# Editing a nanobody against a YraN family protein

The nanobody covers a helical face of a YraN family protein from Arcanobacterium hippocoleae, along with a neighboring loop and part of a strand. This surface mixes hydrophobic, polar and charged side chains.

Target sequence: MELTTKERTEIAAYTNRELGAWGEDLAVQMLATKGFSILARNWRCRYGEIDIVAFDPQDRAVIAMEVKTRRTVQSGLPEEAITVQKLQRLRILIVAWISAHREECRHLFWNELQVQVIAVDIRGDHYAIRYLREL

Starting nanobody: EVQLVESGGGLVQPGGSLRLSCAASGGTLSGYLVGWFRQAPGKEREFVAAIDWSSGSTAYADSVKGRFTISADNSKNTAYLQMNSLKPEDTAVYYCAKAGSGGGLDWGQGTLVTVSS

A model of the two together, with the target as the first chain:
Amino acid sequence: MELTTKERTEIAAYTNRELGAWGEDLAVQMLATKGFSILARNWRCRYGEIDIVAFDPQDRAVIAMEVKTRRTVQSGLPEEAITVQKLQRLRILIVAWISAHREECRHLFWNELQVQVIAVDIRGDHYAIRYLREL
Amino acid sequence: EVQLVESGGGLVQPGGSLRLSCAASGGTLSGYLVGWFRQAPGKEREFVAAIDWSSGSTAYADSVKGRFTISADNSKNTAYLQMNSLKPEDTAVYYCAKAGSGGGLDWGQGTLVTVSS
């Protein structure tokens, strides 16, 4: 996906927080084009937070998602290790979501709970969105 | 701080049943989300089941849905994983985990389950 010159200039000036919010907005837009419903964003409870809670009507799945946005710069931490820790925590946190939102979710007739990490990578004049599926 | 100790693992034939226990000490489990994970040799630790004690809401991995049941007993400060219709692919070290107000998960030591003829 291409970035305009204006977008590249704006993103270059982003703080880490602003970059994260921009990446989350892209993830939400991409999920909507795939036919997912967005049930919540940045939901917090006493156990932690979930960046996106979405519903996939084809799988009838409620999905807890973490969004990771980065510039195309090598980091010191392995992406796989960070992803595994986040998935493990999200597996527990989605139960708290369901507990707090049982009435709102009844009409969905969901039968599956999933967790995913979405990576948004900025690569020069482009960005890429990847699903890092649960292992 | 709450410490977790798993028990109930052992050797069982395919089709058999086991019940795992996750007992807490140093506090109550009722303030936590509690789950079970498992790790087979050479594989990543994978999610099995979780429960929110306040509501009784549960979640299961697809590979165990319909065969495993997670539950909790407040009077014994213990979470359970009832495992029925066991298969050789269920062979793993099973870990109890909890999530509270802090980051990450806190793990027990694990209990070995072997499903073999």

All structures and binding changes here are computed by a model, not measured. Numbering is sequential along each chain and follows no antibody scheme. Every edit is to the nanobody, and each candidate is compared with the working design, the best so far.

## 1. Ser57 to His

Ser57 in CDR2 rests against target Ser99. What happens with histidine there?

Predicted binding is weaker, and the edit is dropped. The model cannot place this candidate reliably, so no contacts explain the loss.

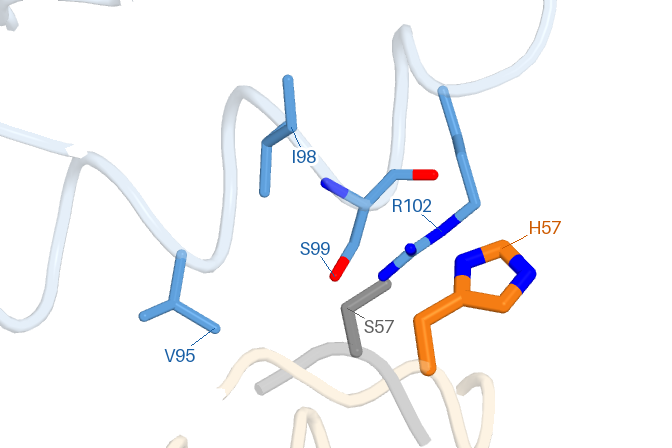
Ser57 to His, with the old side chain gray, the new one orange, and target Val95, Ile98, Ser99 and Arg102 blue. Each close-up shows one of several predicted models, with close polar atoms joined by dashes; the text counts only contacts that most of the models share.

## 2. Gly100 to Gln and Gly103 to Asp

Both CDR3 glycines graze target Arg89, and Gly100 also brushes target Arg46 and Tyr47. How do glutamine and aspartate compare?

The pair is predicted to be beneficial and is kept. The Gln100 backbone hydrogen-bonds to Arg89, while Asp103 lies at the fringe of target Lys86 and Arg89. A negative charge plausibly suits these basic neighbors, but neither edit is tested alone.

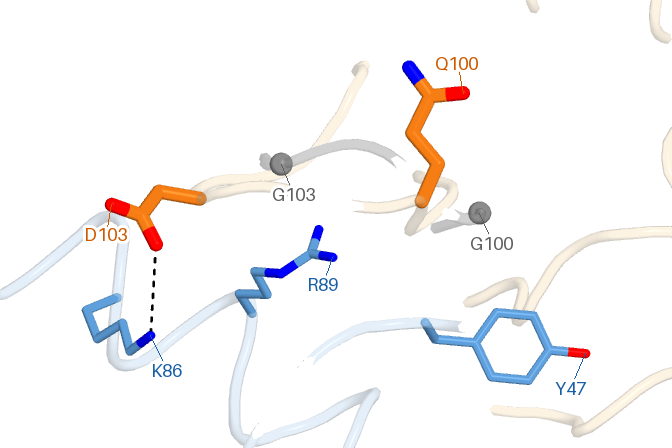
Gly100 to Gln and Gly103 to Asp, near target Tyr47, Lys86 and Arg89.

## 3. Ser55 to Gly

Ser55 in CDR2 hydrogen-bonds to target Ser99 and, through its backbone, to target Arg102. What does removing its side chain do?

The predicted effect is positive, and Gly55 joins the working design. The backbone bond survives, and binder Ser57 now bonds to Ser99. Glycine's flexibility may let the loop settle more comfortably.

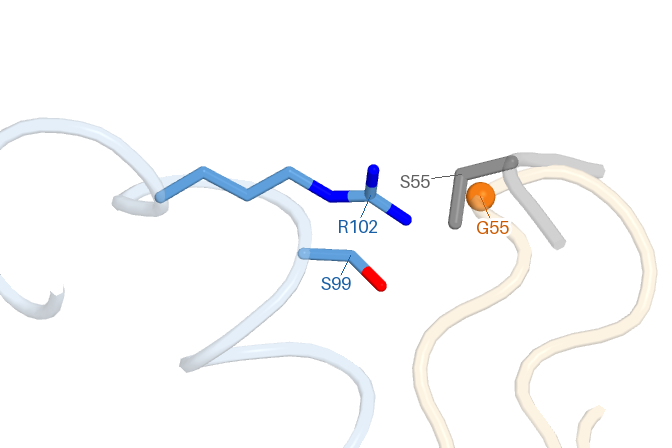
Ser55 to Gly, beside target Ser99 and Arg102.

## 4. Leu33 to Pro and Ala99 to Val

Leu33 in CDR1 contacts target Tyr47, Ile92, Leu93 and Ala96, while Ala99 in CDR3 touches Tyr47. What follows from proline and valine?

Predicted binding is stronger, so both carry forward. Pro33 retains only Tyr47, but Val99 reaches Tyr47, Ile92 and Leu93. Binder Tyr32 also meets Tyr47, and binder Ala50 and Asp52 meet target Val95. Valine seems to take over leucine's hydrophobic role, though the credit cannot be divided.

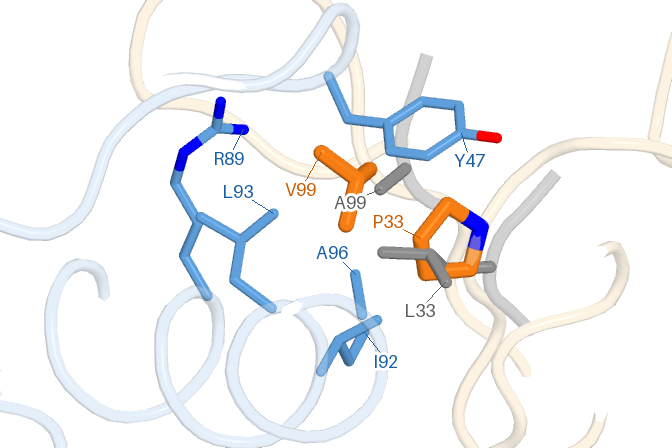
Leu33 to Pro and Ala99 to Val, with target Tyr47, Ile92, Leu93 and Ala96.

## 5. Asp103 to Glu and Leu105 to Arg

In CDR3, Asp103 skims target Lys86 and Arg89, and Leu105 lies against target Gln88 and Arg89. How do glutamate and arginine fare?

They are predicted to be strongly deleterious and are discarded. No dependable binding arrangement emerges. Arginine might be repelled by this basic patch, but no contacts confirm that.

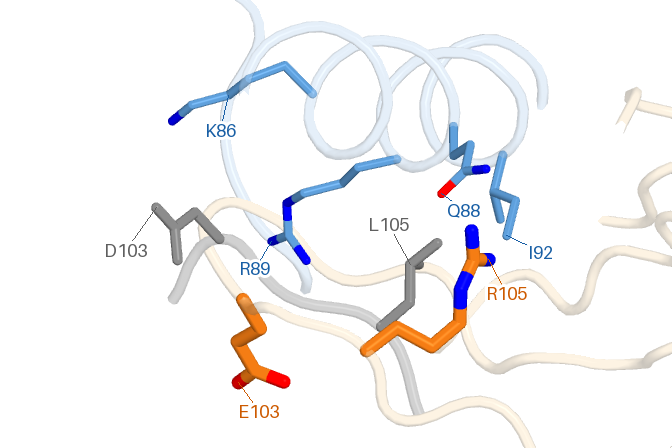
Asp103 to Glu and Leu105 to Arg, laid onto the earlier design's pose, with target Lys86, Gln88, Arg89 and Ile92.

## 6. Ala97 to Tyr

Ala97, at the base of CDR3, just reaches target Ile92. What does tyrosine do here?

Predicted binding is far weaker, and alanine stays. The complex is too uncertain to read, although the ring may simply lack room.

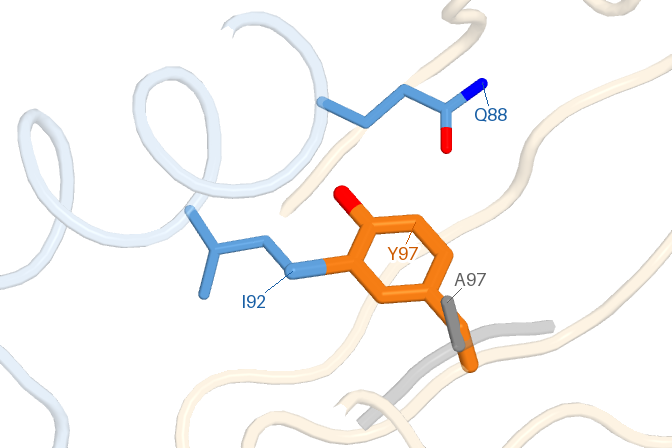
Ala97 to Tyr, near target Gln88 and Ile92.

## 7. Gly31 to Arg and Ser57 to Leu

The backbone of Gly31 in CDR1 bonds to target Tyr47. Ser57 now touches target Val95, Ile98 and Ser99, hydrogen-bonding to Ser99 and Arg102. What comes of arginine and leucine?

The predicted effect is negative, and neither is kept. The Arg31 backbone bonds to target Arg46 instead, and binder Pro33 gains target Ile92. Leu57 preserves the packing but loses the hydrogen bonds, a likely cost that this pair does not isolate.

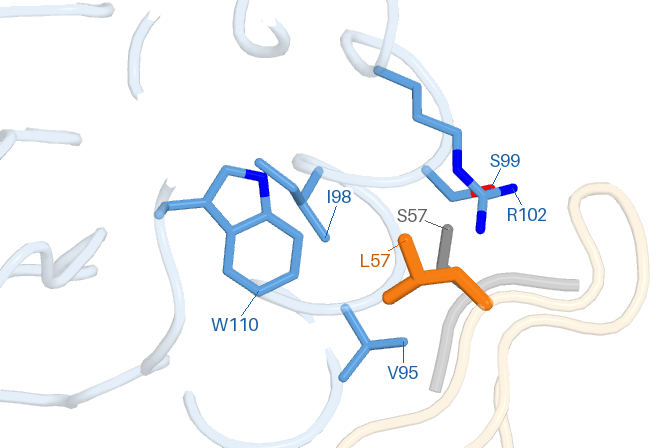
Ser57 to Leu, with target Val95, Ile98, Ser99 and Arg102.

## 8. Gly35 to Ser

Gly35 in CDR1 makes glancing contact with target Ile92. What does adding serine's small side chain change?

The edit is predicted to be strongly deleterious and is dropped. The nanobody shifts, leaving Ser35 grazing target Val95. Binder Val99 loses target Leu93, Leu105 loses target Gln88, and Ser57 loses its bond to the target Ser99 backbone. The original fit may need the space glycine leaves.

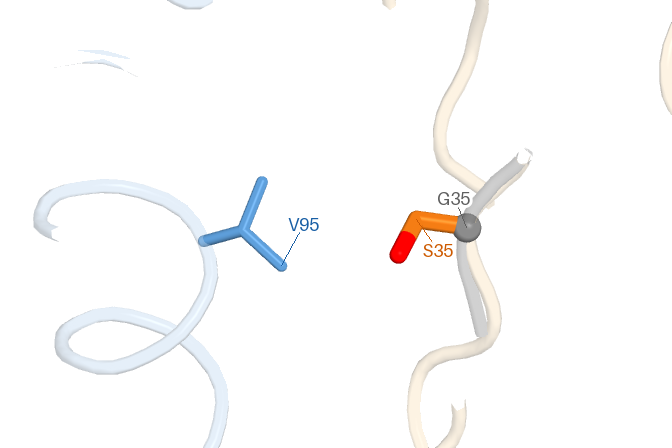
Gly35 to Ser near target Val95, with the old binder laid onto the new pose.

## 9. Tyr32 to Gln

Tyr32 in CDR1 leans on target Tyr47. How does glutamine compare?

Predicted binding is stronger, and Gln32 enters the working design. It still touches Tyr47, while binder Pro33 gains target Ile92 and Ala96, and Val99 gains target Arg89. The slimmer side chain may let its neighbors approach the helix.

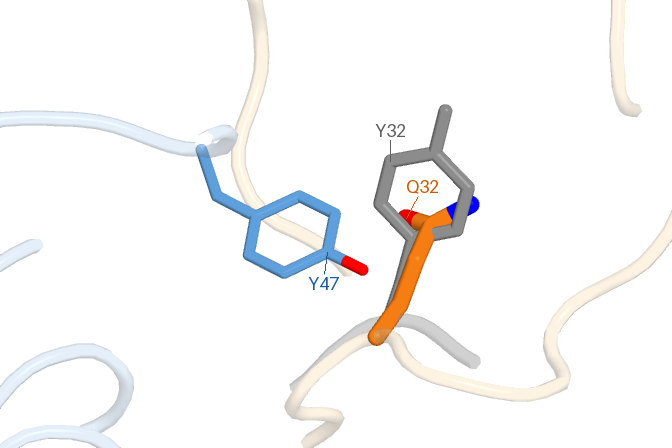
Tyr32 to Gln, beside target Tyr47.

## 10. Asp52 to Phe

Asp52 in CDR2 sits against target Val95, Ala96 and Ser99, hydrogen-bonding to the last. What is the effect of phenylalanine?

The predicted effect is strongly negative, so aspartate remains. The nanobody docks differently, with Phe52 on target Arg91 and Val95. Added bulk and the missing hydrogen bond probably disfavor the earlier arrangement.

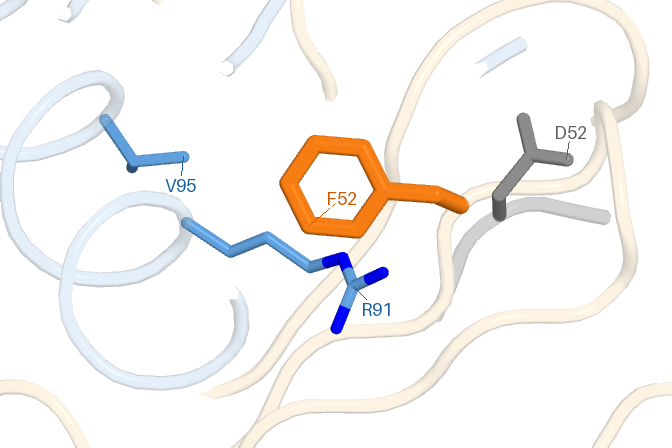
Asp52 to Phe near target Arg91 and Val95, with the old binder laid onto the new pose.

## 11. Ala59 to Thr

Ala59 in CDR2 lightly contacts target Val95 and Leu113. What does threonine bring?

It is predicted to be roughly neutral, and the working design is unchanged. Thr59 fits more closely against both, but binder Ser57 loses target Val95, Ile98 and its bond to the Ser99 backbone. Gains and losses appear to cancel.

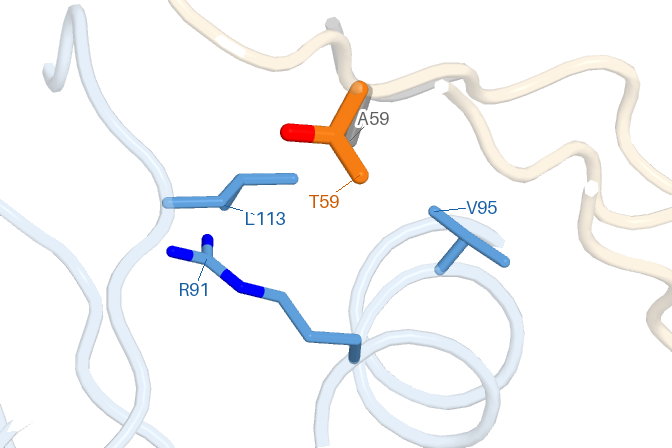
Ala59 to Thr, with target Arg91, Val95 and Leu113.

## 12. Ala50 to Pro

Ala50 in CDR2 rests on target Val95. How does proline behave there?

Predicted binding is much weaker, and the edit is set aside. Pro50 keeps Val95 and new contacts appear elsewhere, but binder Asp52 loses target Val95, Ala96 and its bond to Ser99. Proline's constrained backbone may displace that aspartate.

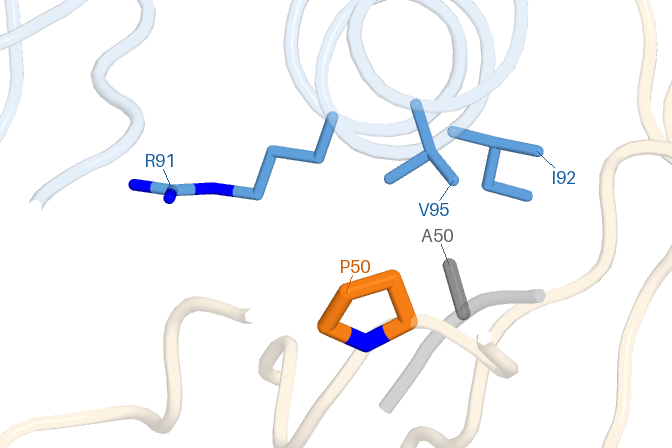
Ala50 to Pro, near target Arg91, Ile92 and Val95.

## 13. Asp52 to Phe and Ser57 to Ala

Both residues touch target Val95 and hydrogen-bond to target Ser99, with Ser57 also bonding to Arg102. What happens when phenylalanine and alanine arrive together?

The pair is predicted to be deleterious and is dropped. Both positions keep their packing but lose their hydrogen bonds, the likely cost. Binder Pro33 loses target Ala96, while Lys65 gains a bond to the target Asn111 backbone. The penalty is milder than for Phe52 alone, perhaps because alanine makes room for the ring.

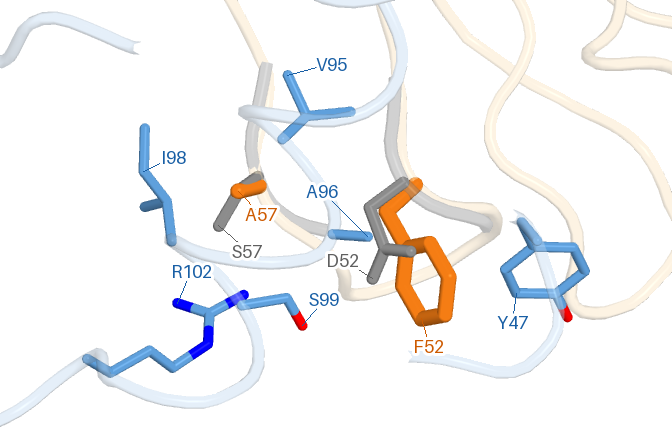
Asp52 to Phe and Ser57 to Ala, with target Val95, Ala96, Ile98, Ser99 and Arg102.

## 14. Asp52 to Phe and Ala59 to Thr

Asp52 bonds to target Ser99, and Ala59 brushes target Val95 and Leu113. How does phenylalanine fare alongside threonine?

Predicted binding is far weaker, and neither edit stays. In a different orientation, Phe52 meets target Arg91 and Val95, and Thr59 meets target Ile92. The separate edits suggest that phenylalanine is mainly responsible.

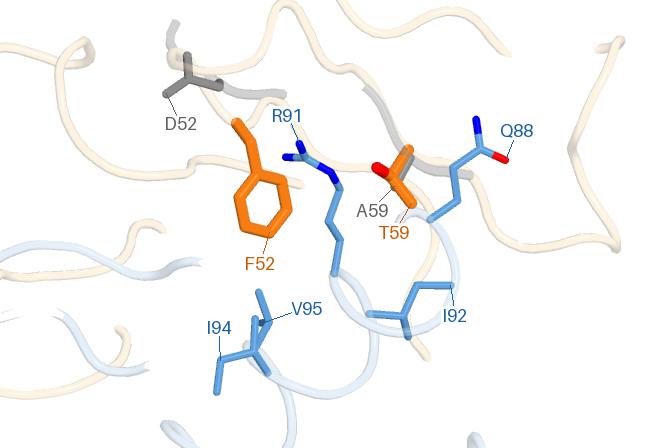
Asp52 to Phe and Ala59 to Thr near target Arg91, Ile92 and Val95, with the old binder laid onto the new pose.

## 15. Asp52 to Trp

What if tryptophan takes the place of Asp52 against target Val95, Ala96 and Ser99?

The predicted effect is strongly negative, and the working design stands. The nanobody adopts another orientation, with Trp52 against target Arg91 and Val95. Like phenylalanine, it seems a poor substitute for a compact hydrogen-bond acceptor.

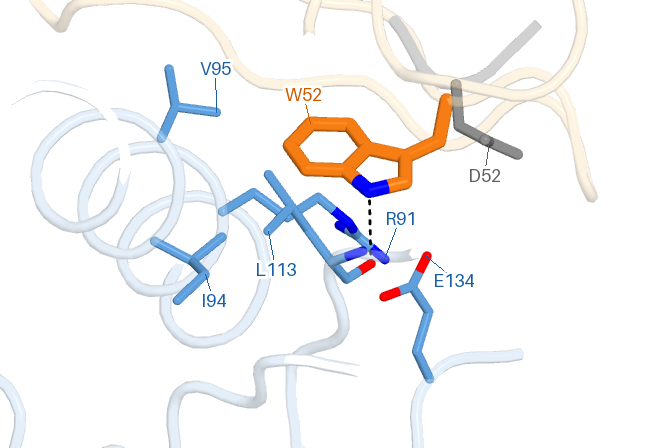
Asp52 to Trp near target Arg91, Ile94 and Val95, with the old binder laid onto the new pose.

## 16. Ser57 to Trp

Ser57 contacts target Val95, Ile98 and Ser99 and bonds to Ser99 and Arg102. What does tryptophan do in its place?

Predicted binding is weaker, so serine stays. Trp57 keeps the packing and adds target Trp110, but its position loses the hydrogen bonds. Binder Val99 also loses target Arg89, and Asp103 loses a salt bridge to target Lys86. The extra surface apparently cannot compensate.

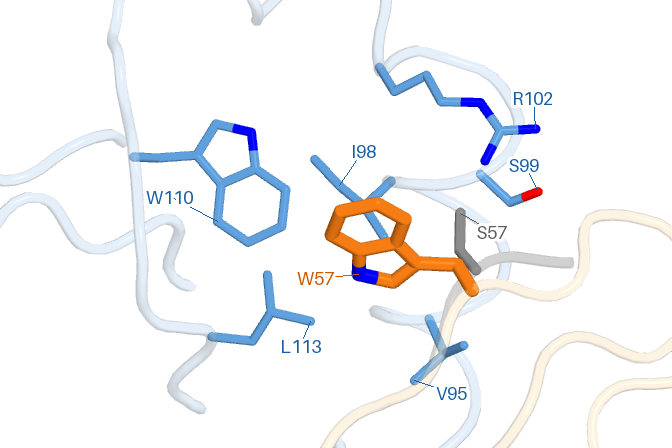
Ser57 to Trp, with target Val95, Ile98, Ser99, Arg102 and Trp110.

## What the predictions favor

The best design is candidate 9, with predicted binding far stronger than at the start and an interface modelled with moderate confidence. It carries Tyr32 to Gln, Leu33 to Pro, Ser55 to Gly, Ala99 to Val, Gly100 to Gln and Gly103 to Asp.

Final nanobody: EVQLVESGGGLVQPGGSLRLSCAASGGTLSGQPVGWFRQAPGKEREFVAAIDWSGGSTAYADSVKGRFTISADNSKNTAYLQMNSLKPEDTAVYYCAKVQSGDGLDWGQGTLVTVSS

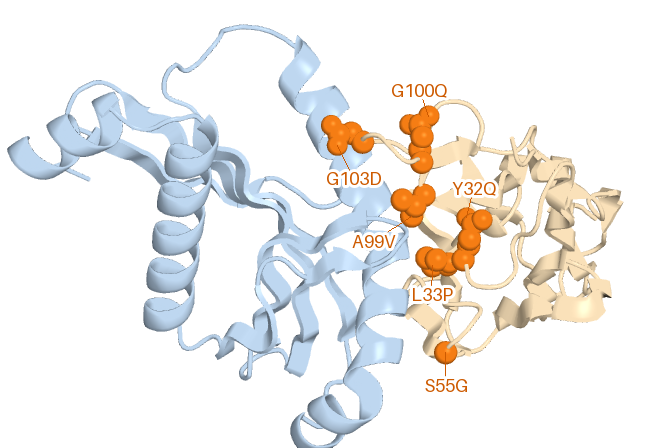
The whole final complex, with the target pale blue, the binder pale orange, and side chains that differ from the start as orange spheres.

The predictions favor compact nonpolar side chains at binder positions 33, 50 and 99, together covering target Tyr47, Ile92, Leu93, Val95 and Ala96, with glutamine preferred to tyrosine at 32. Binder Phe37, Phe47, Leu105 and Trp107 extend the cover along target Gln88 to Ile92.

Polar contacts flank this center. In CDR2, Asp52, Ser57 and the Gly55 backbone supply hydrogen bonds to target Ser99 and Arg102. In CDR3, the backbone at 100, 102 and 104 holds target Arg89, while acidic Asp103 pairs with target Lys86.

The predictions disfavor trading the small polar side chains at binder 52 and 57 for bulk, as well as serine at 35, proline at 50, tyrosine at 97, and Glu103 combined with Arg105.